Minibinder variants against the DUF4325 domain-containing protein

The target was the DUF4325 domain-containing protein from Actinomycetes, with the sequence MTKVKRYAGSFAGDKDAAATLREEVLKPGLAKHRVVLLDFDGVELATQSFMHALLAQAVREDPASLEHIEFKNCNDDIQALIEIVVDYAQEDFAVEED

The starting minibinder had the sequence SRRVIDFIRENFPPHLARKTIRFFREVIKLPTFREKFDAASNHFDDVFHEYLAENPGASDEDIKRFIRATDSIFLMILAIHRALHN

Folding the sequences together gives this model.
């Protein structure tokens, strides 16, 4: 389990911090076929830029990666943002909505 | 589009508002959702860092307000894309 706040602070807006978390935690964990637990405790808000940098590449390369990422302790704003970024990173999902 | 431009003016410092309005006019012309999404992500990362650099005394509430405003604009761009492709 990895505490996102340690990388990004309470206001997660830095793409470079997201890229570090992606490269040091997310991608290695997925490569080892583990469930990666991302703990958002203490993260009050994030920008779309942060969440995009964290998640979009992994989702685009392999949508099945989502089955191995768990997002814990997300407030409503963070949960909504994750859902939007993940859905739109896949593109096909956005085309099907009217 | 006029509603998005007004929102930008109301919620951003003037120079960031001008940069974001120019960006908005260009991003809606991009053909795919992925291109719009990627361009918006890059633009708002730049704008957020510029905001923080120019406002070192910003309170937590000011920072939250700015983040919420940028995320709202992002959602508006995506909603416009959906409307144009229905």
């Amino acid at each position: 389990m990895t505490k996102v706040k340690r990388y990004a602070g309470s206001f997660a807006g830095d793409k470079d911090a997201a890229a570090t978390l992606r490269e040091e935690v997310l991608k290695p964990g997925l490569a080892k076929h583990r469930v990666v637990l991302l703990d958002f405790d203490g993260v009050e808000l994030a920008t779309q830029s942060f969440m995009h940098a964290l998640l979009a590449q992994a989702v685009r390369e392999d949508p099945a990666s989502l089955e191995h990422i768990e997002f814990k302790n997300c407030n409503d704003d963070i949960q909504a943002l994750i859902e939007i970024v993940v859905d739109y990173a896949q593109e096909d999902f956005a085309v099907e909505e009217d | 589009s006029r509603r998005v431009i007004d929102f930008i003016r109301e919620n951003f410092p003037p120079h960031l508002a001008r940069k974001t309005i120019r960006f908005f006019r260009e991003v809606i012309k991009l053909p795919t959702f992925r291109e719009k999404f990627d361009a918006a992500s890059n633009h708002f990362d730049d704008v957020f860092h510029e905001y923080l650099a120019e406002n070192p005394g910003a309170s937590d509430e000011d920072i939250k307000r700015f983040i919420r405003a940028t995320d709202s604009i992002f959602l508006m761009i995506l909603a416009i894309h959906r409307a144009l492709h229905n």

All structures and outcomes below reflect a computational prediction of the interface, and none was measured in a laboratory.

The binder mutant Phe33Gln/His49Tyr was predicted to bind more weakly than the starting design. In helix 3 of the binder, Phe33 had rested against target Tyr88 and His49 against target Asp14. The mutant could not be placed reliably on the target, so its contacts offered no explanation, and the starting design remained the current lead.

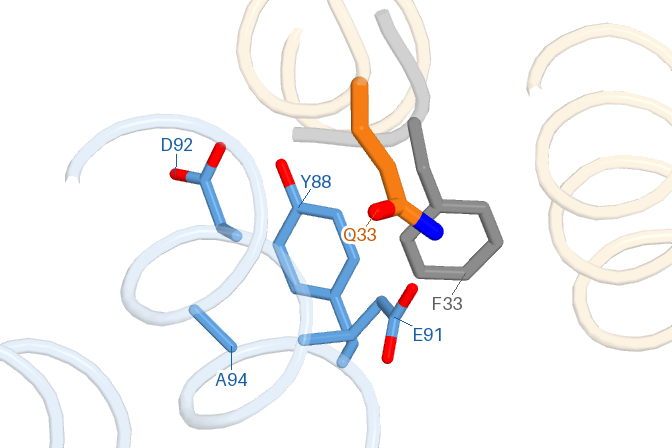
Phe33Gln is shown near target Tyr88, Glu91 and Asp92, with the old side chain in gray, the new one in orange and target residues in blue. Only one of the repeated predictions is pictured each time, with dashes for its possible hydrogen bonds; only those that persist from model to model count as bonds in the text.

Judged against the current lead, Phe33Leu/Ser41Thr improved predicted binding. Leu33 kept the contact with target Tyr88. Further along helix 3, Thr41 retained the backbone hydrogen bond to target Ser49, lost serine's hydrogen bond to target His52, and packed against target Lys15, Ser49 and His52. Binder Phe37 lost contact with target His52 and Val85. Threonine's extra methyl group may have improved the fit, although neither mutation was tested alone. Both were carried forward.

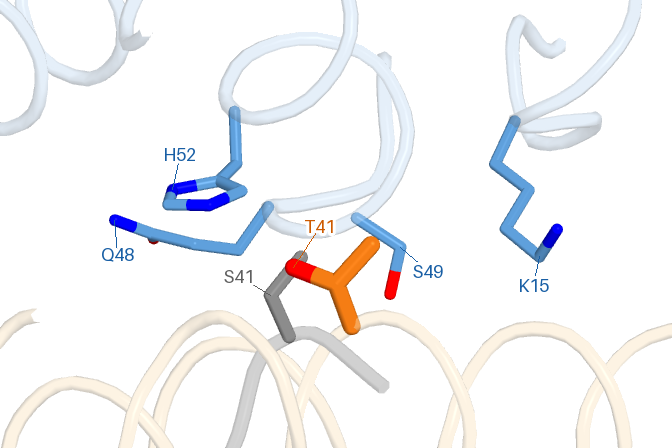
Ser41Thr is shown with target Lys15, Gln48, Ser49 and His52.

The Phe48Gln/Ile67Thr mutant was computed to be strongly detrimental and was set aside. Binder Phe48, in helix 3, had covered target Gly13, while Ile67, in helix 4, had lain against target Phe11, Leu45 and Thr47. No dependable binding arrangement emerged for the mutant. The two polar replacements probably removed hydrophobic packing against these target loops.

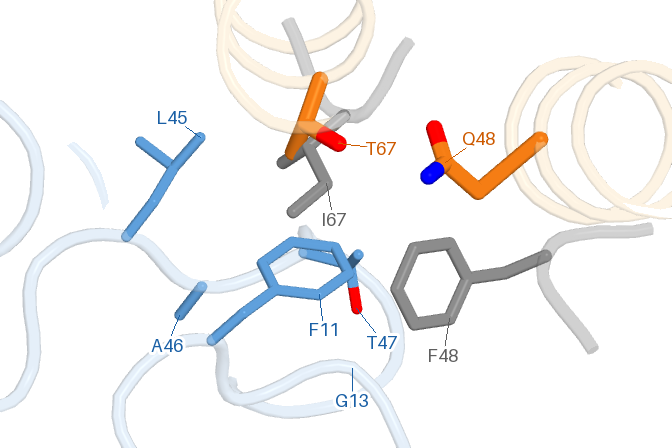
Phe48Gln and Ile67Thr are shown with target Phe11, Gly13, Leu45 and Thr47.

The Asp60Ala mutant was expected to bind about as strongly as the current lead and was not adopted. Alanine preserved this helix 4 position's contact with target Phe11 and removed a negative charge near target Glu44. The carboxylate apparently had little net effect.

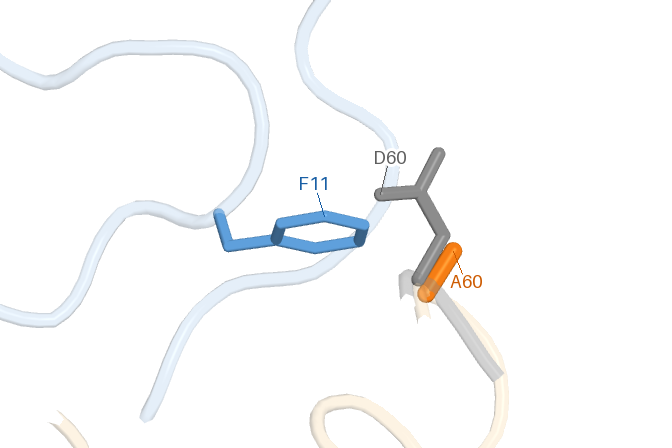
Asp60Ala is shown beside target Phe11.

Relative to the current lead, Thr41Asp diminished predicted binding. Aspartate formed a hydrogen bond to target His52 but gave up the contact with target Lys15 and the backbone hydrogen bond to target Ser49. Elsewhere in the binder, Asn42 gained a hydrogen bond to target Lys15, whereas Asp38 lost its bond to target His52 and Leu33 parted from target Tyr88. The site seemed better suited to a small neutral residue, and Thr41 was kept.

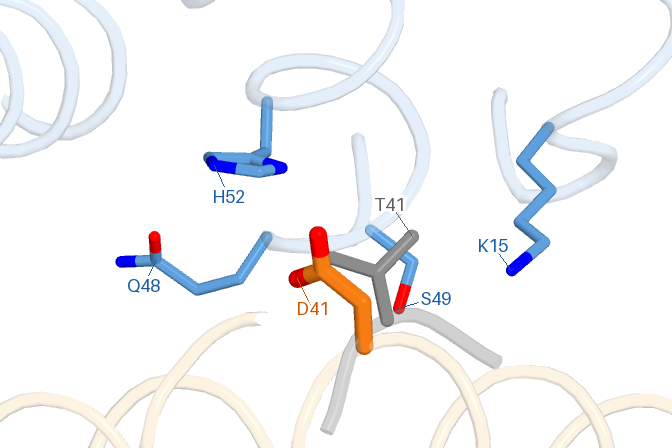
Thr41Asp is shown with target Lys15, Ser49 and His52.

The computed verdict on Phe74Ser was strongly unfavorable. Phenylalanine, in helix 4, had leaned on target Gln48. Serine instead hydrogen-bonded to that residue and made a backbone hydrogen bond with target Tyr88. Contacts along helix 3 also shifted, with binder Thr41 losing its backbone bond to target Ser49. The new polar contacts apparently could not replace the broad aromatic surface, and Phe74 stayed.

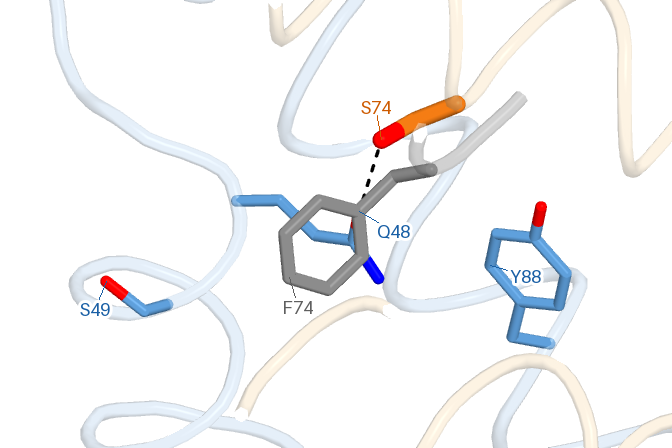
Phe74Ser is shown with target Gln48, Ser49 and Tyr88.

The Asp45Asn mutant was predicted to bind more strongly and became the current lead. Both residues at this helix 3 position packed against target Lys15 and hydrogen-bonded to its backbone, but aspartate had also placed a negative charge near target Asp14. The similarly sized neutral amide probably relieved that repulsion while preserving the fit.

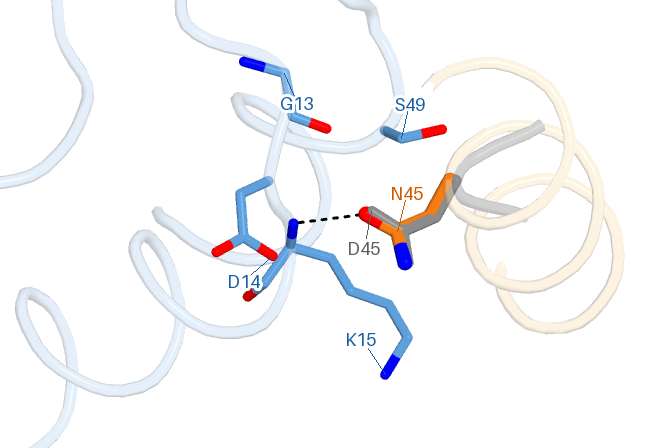
Asp45Asn is shown with target Asp14, Lys15 and Ser49.

Compared with the current lead, Phe37Glu/Lys64Phe greatly diminished modelled binding and was dropped. In helix 3, Glu37 exchanged packing against target Tyr88 for contact with target His52 and a salt bridge to target Arg60. In helix 4, Lys64 had touched target Phe11 and Leu45 and formed a salt bridge with target Glu44, whereas Phe64 reached only Leu45. Binder Ile67 and Arg68 also lost packing nearby. Lysine's long aliphatic stem and charged tip may suit this mixed surface, though either mutation could have caused the decline.

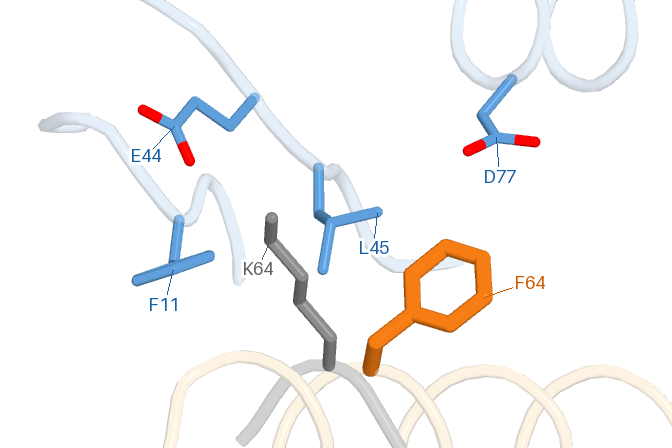
Lys64Phe is shown with target Phe11, Glu44 and Leu45.

Asn45Tyr was computed to be highly detrimental, so asparagine was retained. Binder Asn45 had fitted against target Lys15 and bonded to its backbone. The tyrosine ring may have been too large to preserve that arrangement, but the mutant's position on the target was too uncertain to show this.

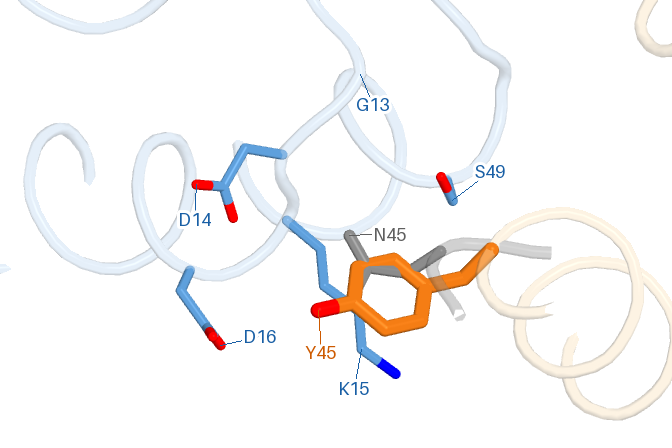
Asn45Tyr is shown with target Asp14, Lys15, Asp16 and Ser49.

The His49Ser/Arg82Asn mutant was predicted to bind much more weakly than the current lead and was discarded. Binder His49 had touched target Asp14, and Arg82, in helix 4, had formed salt bridges with target Asp87 and Glu91. Neither replacement maintained a contact, probably because both were too short and asparagine lacked the complementary charge.

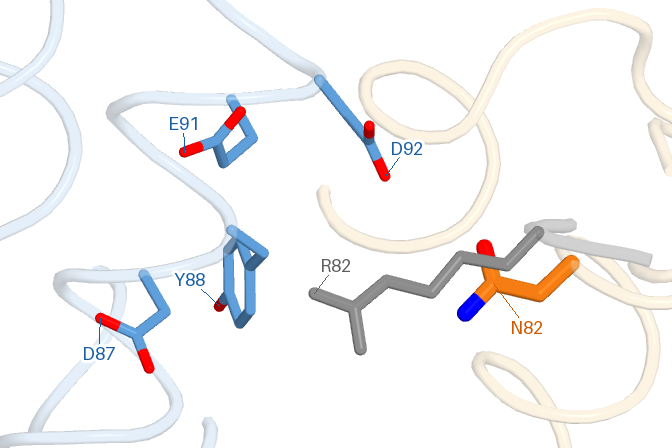
Arg82Asn is shown with target Asp87, Tyr88 and Glu91.

Against the current lead, Arg34Tyr/Leu75Tyr reduced expected binding and was not kept. In helix 3, Tyr34 removed a positive charge near target Arg60 and contacted target His52, Ala56, Arg60 and Tyr88, but lost arginine's packing and backbone hydrogen bond with target Asp92. In helix 4, Tyr75 met target Ile84 as leucine had. The cost may have come from the lost Asp92 contacts or from a larger, more polar side chain against Ile84.

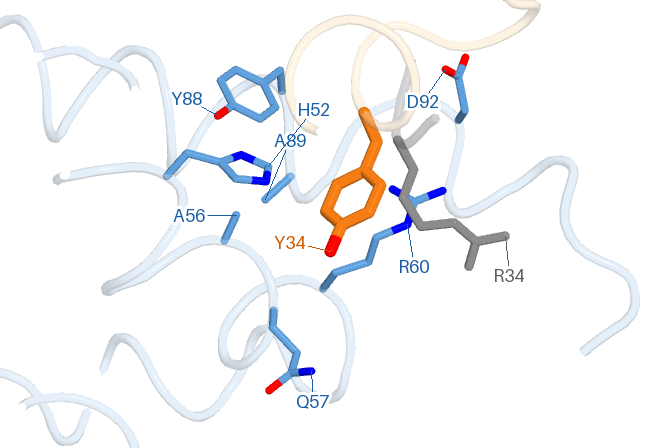
Arg34Tyr is shown with target His52, Arg60, Tyr88 and Asp92.

The computed verdict on Phe37Tyr/Asn45Tyr was strongly detrimental, and the current lead stood. Tyr37 gained hydrogen bonds to target Gln48 and His52, while Tyr45 touched target Lys15 and Ser49 without bonding to the Lys15 backbone. Binder Arg34 and Asp38 also lost hydrogen bonds. Given its effect alone, Asn45Tyr could account for the decline, leaving the contribution of Tyr37 unresolved.

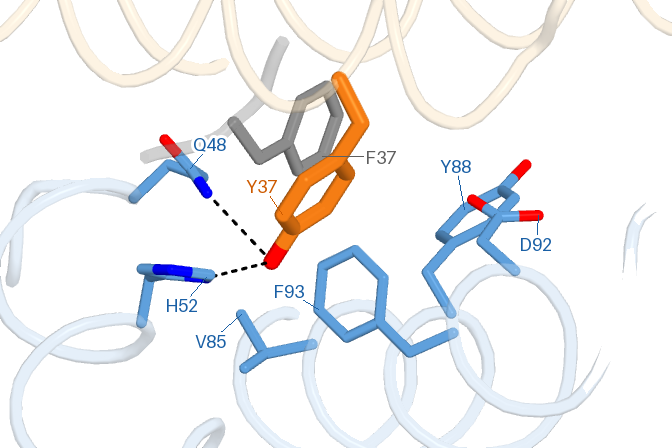
Phe37Tyr is shown with target Gln48, His52, Tyr88 and Phe93.

The Asp71Asn mutant was predicted to bind more strongly and became the current lead. In helix 4, asparagine kept the packing against target Thr47 and Gln48 and the hydrogen bond to the Gln48 backbone, and added one to the backbone of target Ala46. An amide can donate as well as accept hydrogen bonds, which probably suited this exposed backbone and outweighed the loss of binder Arg34's bond to target Asp92.

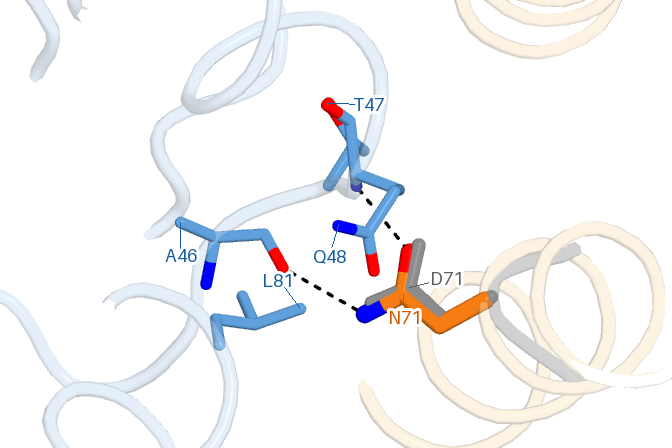
Asp71Asn is shown with target Ala46, Thr47 and Gln48.

Judged against the current lead, Leu33Phe/Leu78Ile sharply diminished modelled binding, so both leucines stayed. Restoring Phe33 preserved contact with target Tyr88 but lost leucine's contact with target Phe93, while Ile78, in helix 4, still met target Tyr88. These small differences did not explain so large a decline.

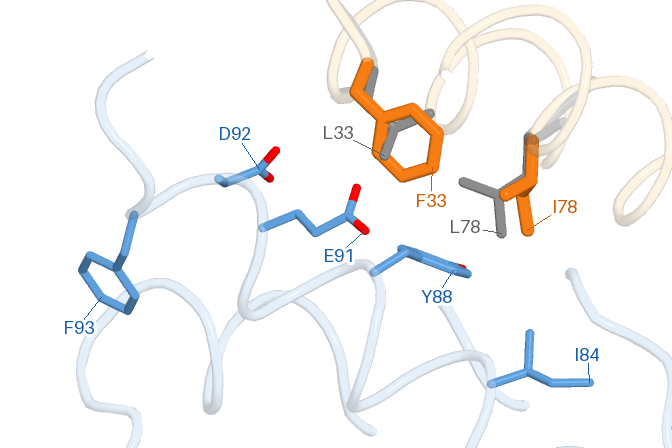
Leu33Phe and Leu78Ile are shown with target Ile84, Tyr88 and Phe93.

Arg68Lys/Leu75Tyr was computed to be detrimental and was not adopted. In helix 4, Lys68 still lay against target Leu45 but lost the salt bridge to target Asp77. Tyr75 kept contact with target Ile84 and added a hydrogen bond to target Gln48. Lysine's shorter reach may have mattered, although Tyr75 had now appeared in two unfavorable pairs.

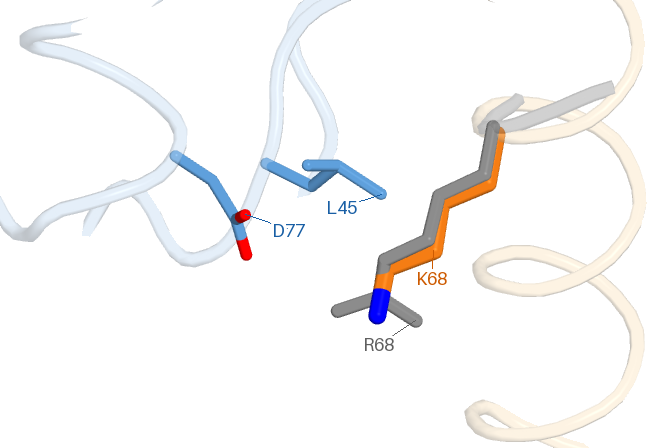
Arg68Lys is shown with target Leu45 and Asp77.

The Phe37Ala/Asp38Glu mutant was expected to bind more strongly than the current lead, and both helix 3 mutations were kept. Ala37 still touched target Tyr88, and Glu38 added packing against target His52 while retaining the hydrogen bond to it. Binder Thr41, Asn45 and Phe74 gained contacts with target Gln48, Ser49 and Tyr88, respectively, although some packing was lost elsewhere. A smaller residue beside a longer acid may have let the helices settle more favorably, but the two effects were not separated.

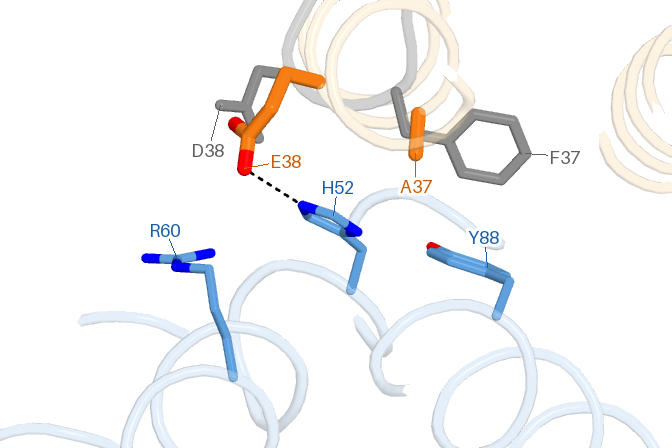
Phe37Ala and Asp38Glu are shown with target His52, Arg60 and Tyr88.

The best design overall, Phe33Leu/Phe37Ala/Asp38Glu/Ser41Thr/Asp45Asn/Asp71Asn, had a confidently modelled interface and was predicted to bind far better than the starting design. Its sequence was SRRVIDFIRENFPPHLARKTIRFFREVIKLPTLREKAEAATNHFNDVFHEYLAENPGASDEDIKRFIRATNSIFLMILAIHRALHN

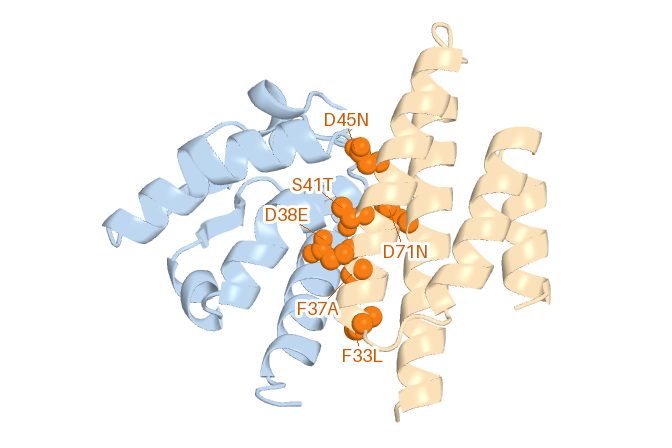
The final complex is shown with the target in pale blue, the binder in pale orange and side chains that differ from the start as orange spheres.

Overall, the predictions favored an interface carried by binder helices 3 and 4, with compact, neutral polar residues at positions 41, 45 and 71, facing target Ser49, Lys15 and the Ala46 to Gln48 backbone, and an aromatic ring at position 74 against target Gln48. Paired mutations gave less direct support for hydrophobic binder residues Phe48 and Ile67 on the target loops, leucines at 33, 75 and 78, Ala37 with Glu38 near target Tyr88 and His52, and His49 beside target Asp14. They likewise supported long basic side chains at binder positions 64, 68 and 82, opposite target Glu44, Asp77 and the Asp87 and Glu91 pair. The predictions disfavored aspartate at binder positions 41, 45 and 71, a bulky ring at 45, and small polar replacements for the hydrophobic contacts, even where these added hydrogen bonds.